Designing a minibinder for an ImmA/IrrE family metallo-endopeptidase

Our target was an ImmA/IrrE family metallo-endopeptidase from Microbacteriaceae.

The target sequence: MTDSASGAEITTAPSRDETSARGRPSLIAGRSNLPLDDRQIRIVAETFSGFDYQVPFRYEDTARTSFRVEVNEFGNEEGIVVVGRDVFPGASIIDPNSALSMKAAVAHEISHYYRWKDQTEFPELEYEYLDEALTSLDASLRFPALSPHELKQLVLDAIQRIQIYRSHIHGSAAGNPST

The starting binder: MTLIEFLIKLIENPEMEELFDEIVKKVKKREEEILASGNEDDYEDFFETIGDEEFEKLMKKLKKEYLN

Predicted structure:
Amino acid sequence: MTDSASGAEITTAPSRDETSARGRPSLIAGRSNLPLDDRQIRIVAETFSGFDYQVPFRYEDTARTSFRVEVNEFGNEEGIVVVGRDVFPGASIIDPNSALSMKAAVAHEISHYYRWKDQTEFPELEYEYLDEALTSLDASLRFPALSPHELKQLVLDAIQRIQIYRSHIHGSAAGNPST
Amino acid sequence: MTLIEFLIKLIENPEMEELFDEIVKKVKKREEEILASGNEDDYEDFFETIGDEEFEKLMKKLKKEYLN
Repeated sequence: MTDSASGAEITTAPSRDETSARGRPSLIAGRSNLPLDDRQIRIVAETFSGFDYQVPFRYEDTARTSFRVEVNEFGNEEGIVVVGRDVFPGASIIDPNSALSMKAAVAHEISHYYRWKDQTEFPELEYEYLDEALTSLDASLRFPALSPHELKQLVLDAIQRIQIYRSHIHGSAAGNPST
Repeated sequence: MTLIEFLIKLIENPEMEELFDEIVKKVKKREEEILASGNEDDYEDFFETIGDEEFEKLMKKLKKEYLN
């Protein structure tokens, strides 16, 4: 089936996907699905300005939060962060994707913008985990205004994705290396 | 150092692979414990599985690798 190859979805493509929810009716897996009110939209805008006021973004109520490349009327590519409801965390504290703060999520998407501008992206699908990991790691190293909590979230996200990538490229290896 | 060069250093560095593997194991073990308990309400912070001192050492190492 088609994948979302162009848009790196904000934490919406977690390494474990949805298994943390376990299917119980009282457990919430994923991120918020509540429309943002005016105060939340203002807080998101202030968060973008706090990181880099020149990064373009817009709120789309039904979109997934993601970095996109759009072609303008002159045929030139322009990067923009599209913000949806899922920019805010969900209710589960055991699912890293659900727990990632709004500020960490914004920092992650702004790092996608920079990596696109700097041509450091890995757009091929087989590198998706690695590309997402590097984005979270770049965010953690780039924005000193992040709190220790958001830094830990981004770094642990990156580490998990790196190890998933490594397991994919080592998938044929026996349980132990032959030494 | 460019971002690509930094990624290459992370991928090729066996010390970083071991360190990251240990971190992932701790995080996965905590997730399994929480799910097995059936009680999500009393867990403060999934990310606190990695203590502050351990995290500060990790960040220092990552920044050193990035700046080189």

Every structure and binding effect described here was computed, and none was measured.

We begin with L3Q/E31L/D45I, made on the starting binder, our first template. The binder's Leu3 rested against target Leu134 and Asp138, its Glu31 had no consistent partner, and its Asp45 grazed target His149. Predicted affinity fell sharply, and the variant could not be placed reliably on the target. Losing a hydrophobic contact at position 3 was one possible cause, but any of the three mutations could have been responsible.

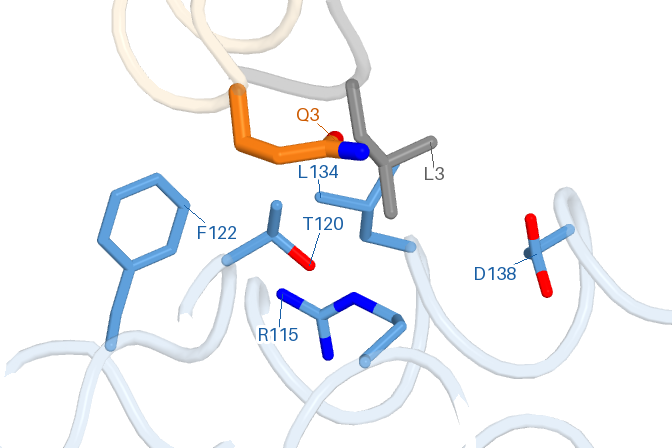
L3Q near target Leu134 and Asp138, with the old side chain in gray, the new one in orange and target residues in blue. In every panel, a dashed line is a polar contact in that particular model; only those that persist from model to model count as bonds in the text.

In E40Q/E44K/G51A, the binder's Glu40 had leaned on target Ile94, while its Glu44 and Gly51 had brushed target Ile93 and Lys152, respectively. The combination was predicted to weaken binding. Gln40 and Ala51 found no steady partners, the binder shifted, and its Glu48 lost a salt bridge to target Lys152. Disturbing the neighborhood of that lysine may have contributed.

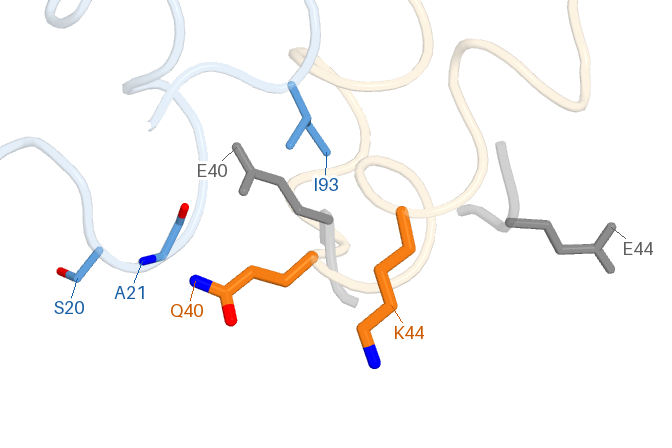
E40Q/E44K with target Ser20, Ala21 and Ile93.

Next came I11A/D21K/E44I. Binder Ile11 had touched target Leu130 and hydrogen-bonded through its backbone to target Arg166, while binder Asp21 and Glu44 had skimmed target Gln163 and Ile93. This was computed to be strongly unfavorable, with no dependable binding pose. Alanine may have been too small to cover Leu130, although its effect was not isolated.

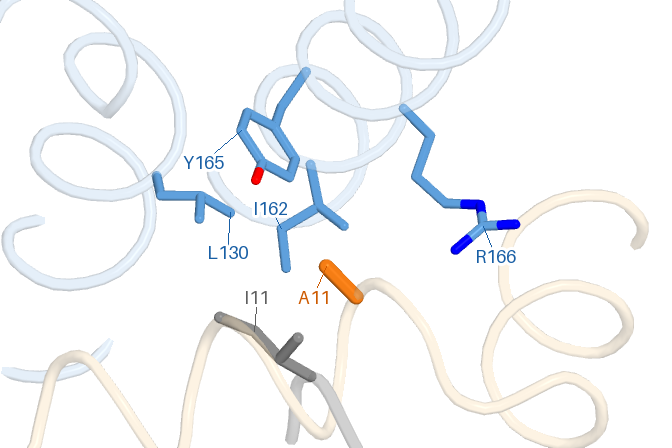
I11A with target Leu130, Tyr165 and Arg166.

E31L then appeared alone, replacing a glutamate in the binder's second helix that had no steady target contact. Predicted affinity decreased greatly, and no convincing complex emerged. So this mutation could have sufficed to sink the first variant. The template's contacts did not explain why.

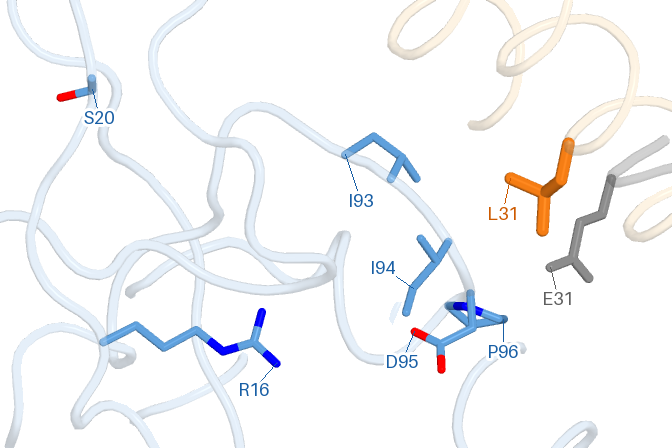
E31L with target Ile93, Ile94, Asp95 and Pro96.

Now consider L3N/L7A/T49V. In the binder's first helix, Leu3 had contacted target Leu134 and Asp138, and Leu7 had contacted target Leu130 and Leu134. Thr49, in its third helix, had no regular partner. The variant was predicted to strengthen binding and became the template. Asn3 now met target Thr120, Ala7 met target Phe122 and Leu134, and binder Phe6 also reached Leu134, while Val49 remained unengaged. Less bulk may have let the first helix settle differently, though no single mutation could take the credit.

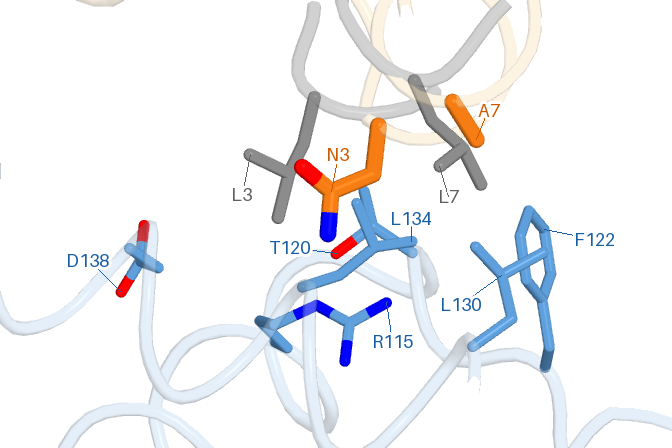
L3N/L7A with target Thr120, Phe122, Leu130 and Leu134.

I11L/V27A/L35K followed. Binder Ile11 had lain against target Leu130 and Tyr165. In the binder's second helix, Val27 had grazed target Leu156 and Gln160, and Leu35 had touched target Leu27 and Ile94. Predicted affinity increased, and all three mutations were carried forward. Leu11 kept the old contacts, including the backbone hydrogen bond to target Arg166, and added packing against that arginine. Ala27 and Lys35 made only glancing contact, while binder Val24 gained target Ile159 and Gln160. Leucine's different branching perhaps suited position 11, but the other mutations may have mattered too.

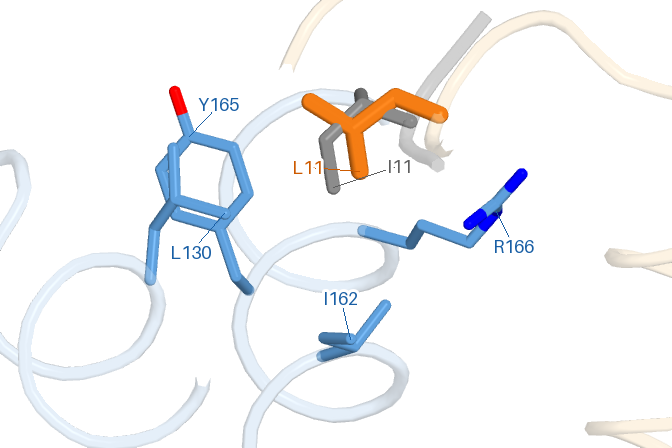
I11L with target Leu130, Ile162, Tyr165 and Arg166.

N3D put a negative charge where binder Asn3 had touched target Thr120. Predicted affinity was essentially unchanged, and the template kept asparagine. Asp3 did form a salt bridge with target Arg115 and a hydrogen bond with Thr120. The cost of stripping water from a charged group may have offset those gains.

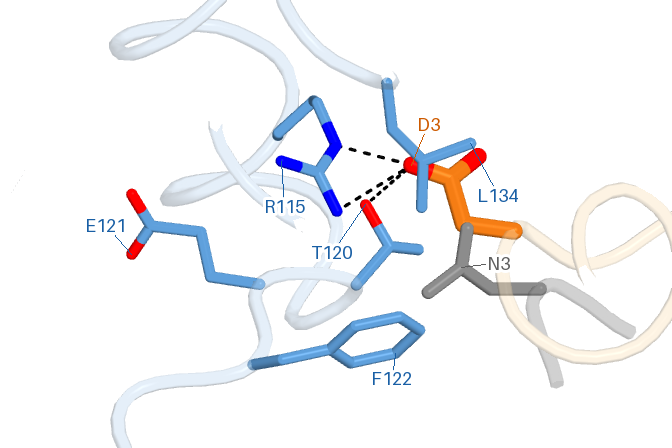
N3D with target Arg115 and Thr120.

With N3L/F20L/M59E, three binder helices changed together. Asn3 had met target Thr120, Phe20 had nestled among target Ile159, Ile162 and Gln163, and Met59 had touched target Ser140. Binding was predicted to weaken severely, and the pose became uncertain. Since the starting binder had accommodated Leu3, the lost aromatic ring or the new charge at position 59 seemed the likelier cause.

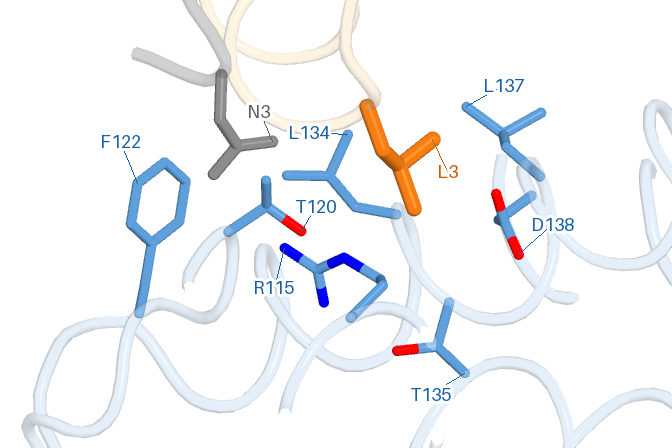
N3L with target Thr120, Leu134 and Asp138.

E17W placed a large aromatic group in the binder's second helix, where Glu17 had rested on target Arg166. It was computed to be unfavorable. Trp17 still contacted the arginine, and binder Asp21 gained a salt bridge to it, but binder Leu11 lost its backbone hydrogen bond there. The bulky ring may have drawn Arg166 out of a more useful arrangement.

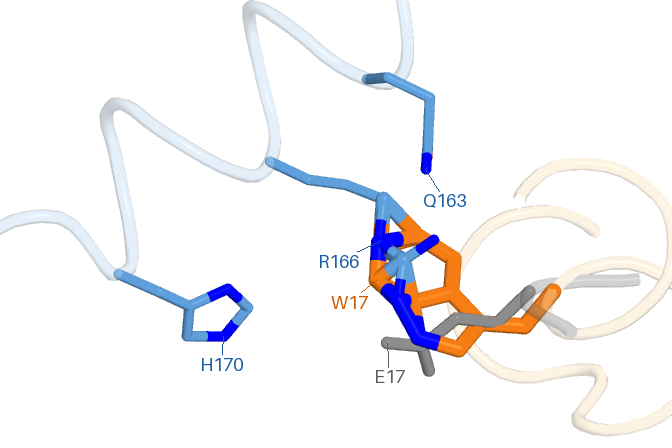
E17W with target Gln163, Arg166 and His170.

F20Y added a hydroxyl to the binder ring that sat among target Ile159, Ile162 and Gln163. Predicted affinity dropped steeply. Tyr20 traded Ile162 for target Gln160, the binder shifted, and its first helix lost contacts with target Thr120, Phe122 and Tyr165. A polar hydroxyl was probably hard to bury against those isoleucines.

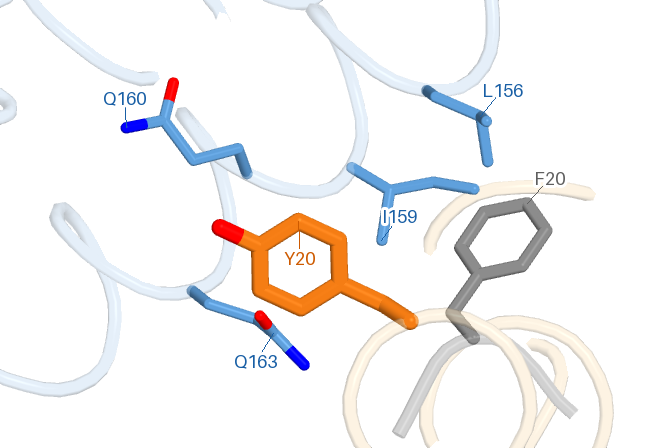
F20Y with target Ile159, Gln160 and Gln163.

Then came L11P/E12R/D21Y. Binder Leu11 had engaged target Leu130, Tyr165 and Arg166, binder Glu12 had brushed that arginine, and binder Asp21 had hydrogen-bonded to target Gln163. The set was computed to be highly unfavorable and gave no trustworthy pose. Each mutation offered a plausible reason: proline could distort the helix, Arg12 could repel target Arg166, and tyrosine could forfeit the hydrogen bond.

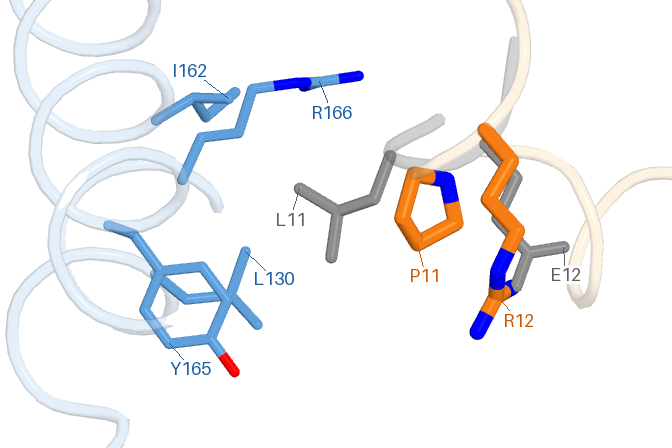
L11P/E12R with target Leu130, Tyr165 and Arg166.

E40L changed a glutamate in the binder's third helix that lightly touched target Ser92 and Ile93. Predicted binding stayed about the same, and the mutation was not kept. Leu40 settled against target Ile94, but that contact was perhaps too peripheral to add much.

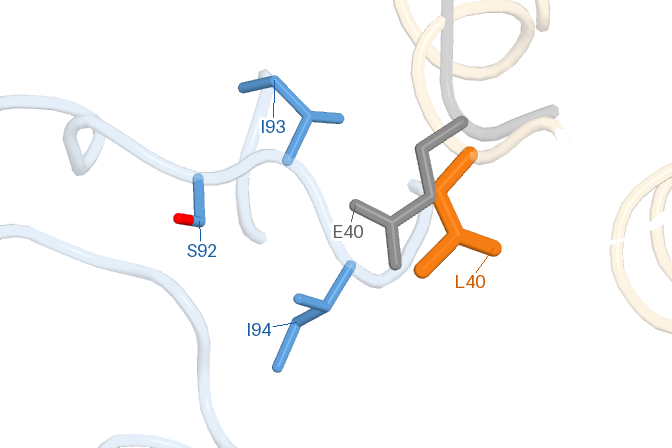
E40L with target Ser92, Ile93 and Ile94.

K61F replaced a lysine in the binder's fourth helix that had no lasting contact with the target. It was computed to be favorable and entered the template. Phe61 had no steady target partner either. Elsewhere, binder Ile50 gained target Val155 and binder Leu58 gained target Val155 and Ile159, while some other contacts lapsed. The ring may have adjusted how the binder's own helices packed, but the contacts offered no direct explanation.

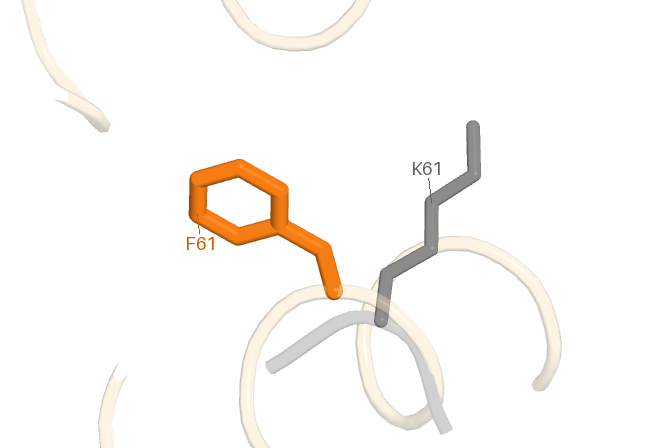
K61F, with no target residue near enough to be drawn.

I50K altered the loop between the binder's third and fourth helices, where Ile50 had covered target Val155 and Leu156 and made a backbone hydrogen bond to target Lys152. The mutation was predicted to weaken binding greatly. Lys50 held none of those contacts, and binder Phe20 and Val24 lost touch with target Gln163. A positive side chain was probably a poor match for a hydrophobic patch beside another lysine.

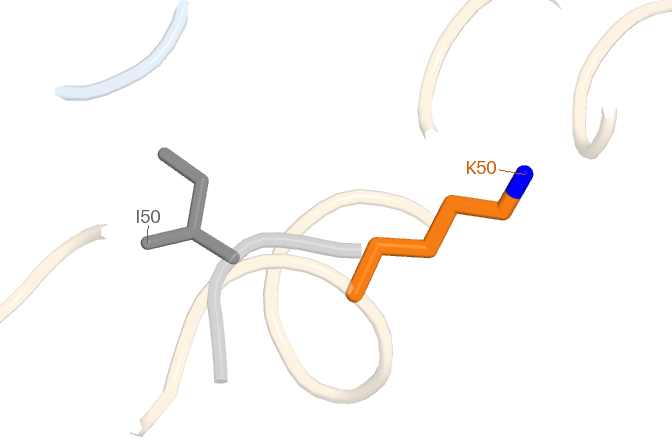
I50K, shown without target residues.

K35L/Y43D/I50K combined that loop mutation with two others. Binder Lys35 had grazed target Ile94, while binder Tyr43 had lain on target Ile93 and Pro96 and hydrogen-bonded to the Ile93 backbone. Predicted affinity again fell far below the template's. The binder shifted, and none of the new residues held on to the target. Because I50K was so damaging alone, the cost of removing the tyrosine could not be separated out.

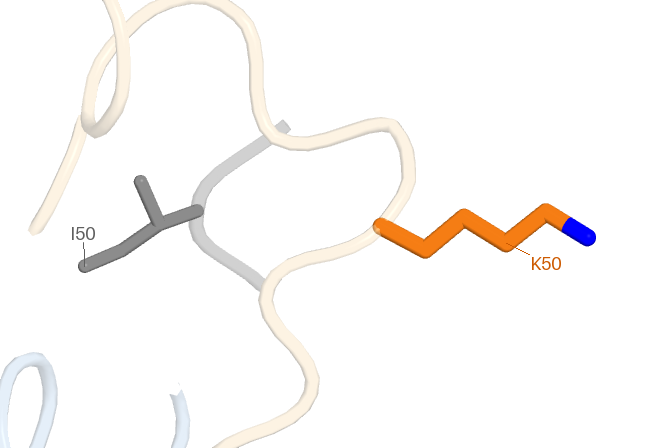
I50K within the K35L/Y43D/I50K variant, shown without target residues.

L67T put a smaller, more polar residue near the binder's C terminus, where Leu67 had leaned on target Leu141. The effect was computed to be roughly neutral, and the template stood. Thr67 only brushed Leu141, suggesting that close packing at this position contributed little.

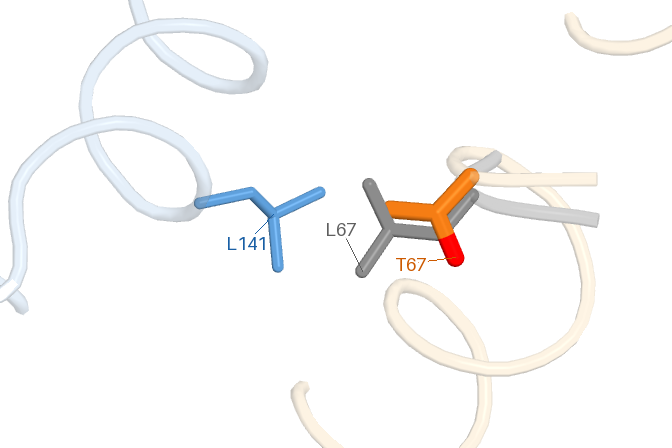
L67T with target Leu141.

In F20G/D21F/V49I, binder Phe20 had contacted target Ile159, Ile162 and Gln163, binder Asp21 had hydrogen-bonded to Gln163, and binder Val49 had by now reached target Leu156. Predicted affinity decreased drastically, leaving no reliable pose. Glycine both removes the ring and tends to destabilize helices, so it was the leading suspect, though the other mutations could have contributed.

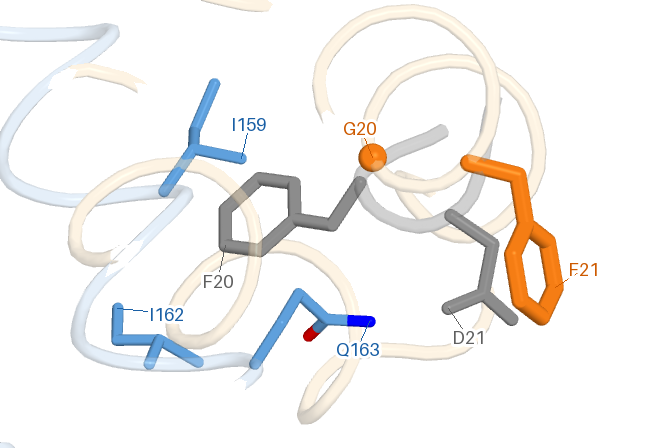
F20G/D21F with target Ile159, Ile162 and Gln163.

That left the template carrying L3N/L7A/I11L/V27A/L35K/T49V/K61F as the best design, with a confidently modelled interface and much stronger predicted binding than the start.

Its sequence: MTNIEFAIKLLENPEMEELFDEIVKKAKKREEEIKASGNEDDYEDFFEVIGDEEFEKLMKFLKKEYLN

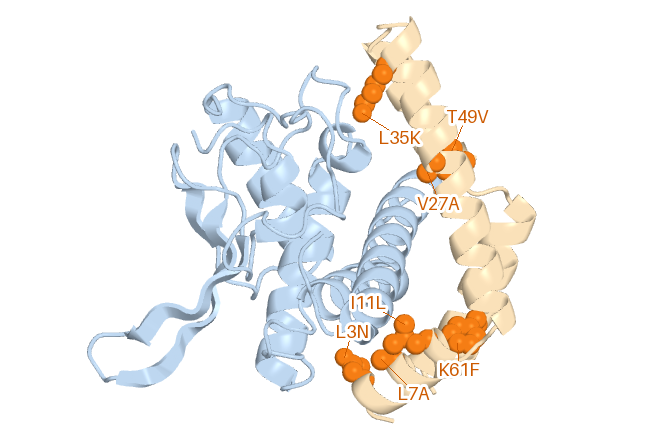
The final complex, with the target in pale blue, the binder in pale orange and side chains that differ from the start as orange spheres.

So what did this target want? The predictions favored hydrophobic side chains along the target helix running from Lys152 to Arg166. The clearest cases were binder Phe20 against target Ile159 and Ile162, and binder Ile50 against target Val155 and Leu156. Leucine at binder position 11 also appeared to suit target Leu130 and Tyr165, though it was only tested alongside other mutations. The same caution applied to the binder's compact Asn3 and Ala7.

Around these, the best model placed the binder's aromatic Tyr43, Phe46 and Phe47 over target Ile93, Pro96 and Leu156. Acidic binder residues met the polar groups, with Glu48 and Asp52 at target Lys152, Glu17 at target Arg166, and Asp21 at target Gln163. The predictions also favored phenylalanine at binder position 61, apparently indirectly, and keeping Glu31, which ended up against target Pro96.

They disfavored tyrosine at binder position 20, lysine at 50, tryptophan at 17 and leucine at 31. An extra salt bridge at position 3 or hydrophobic contact at 40 brought no clear predicted gain, so the computed advantage seemed to lie in keeping the central hydrophobic contacts well seated.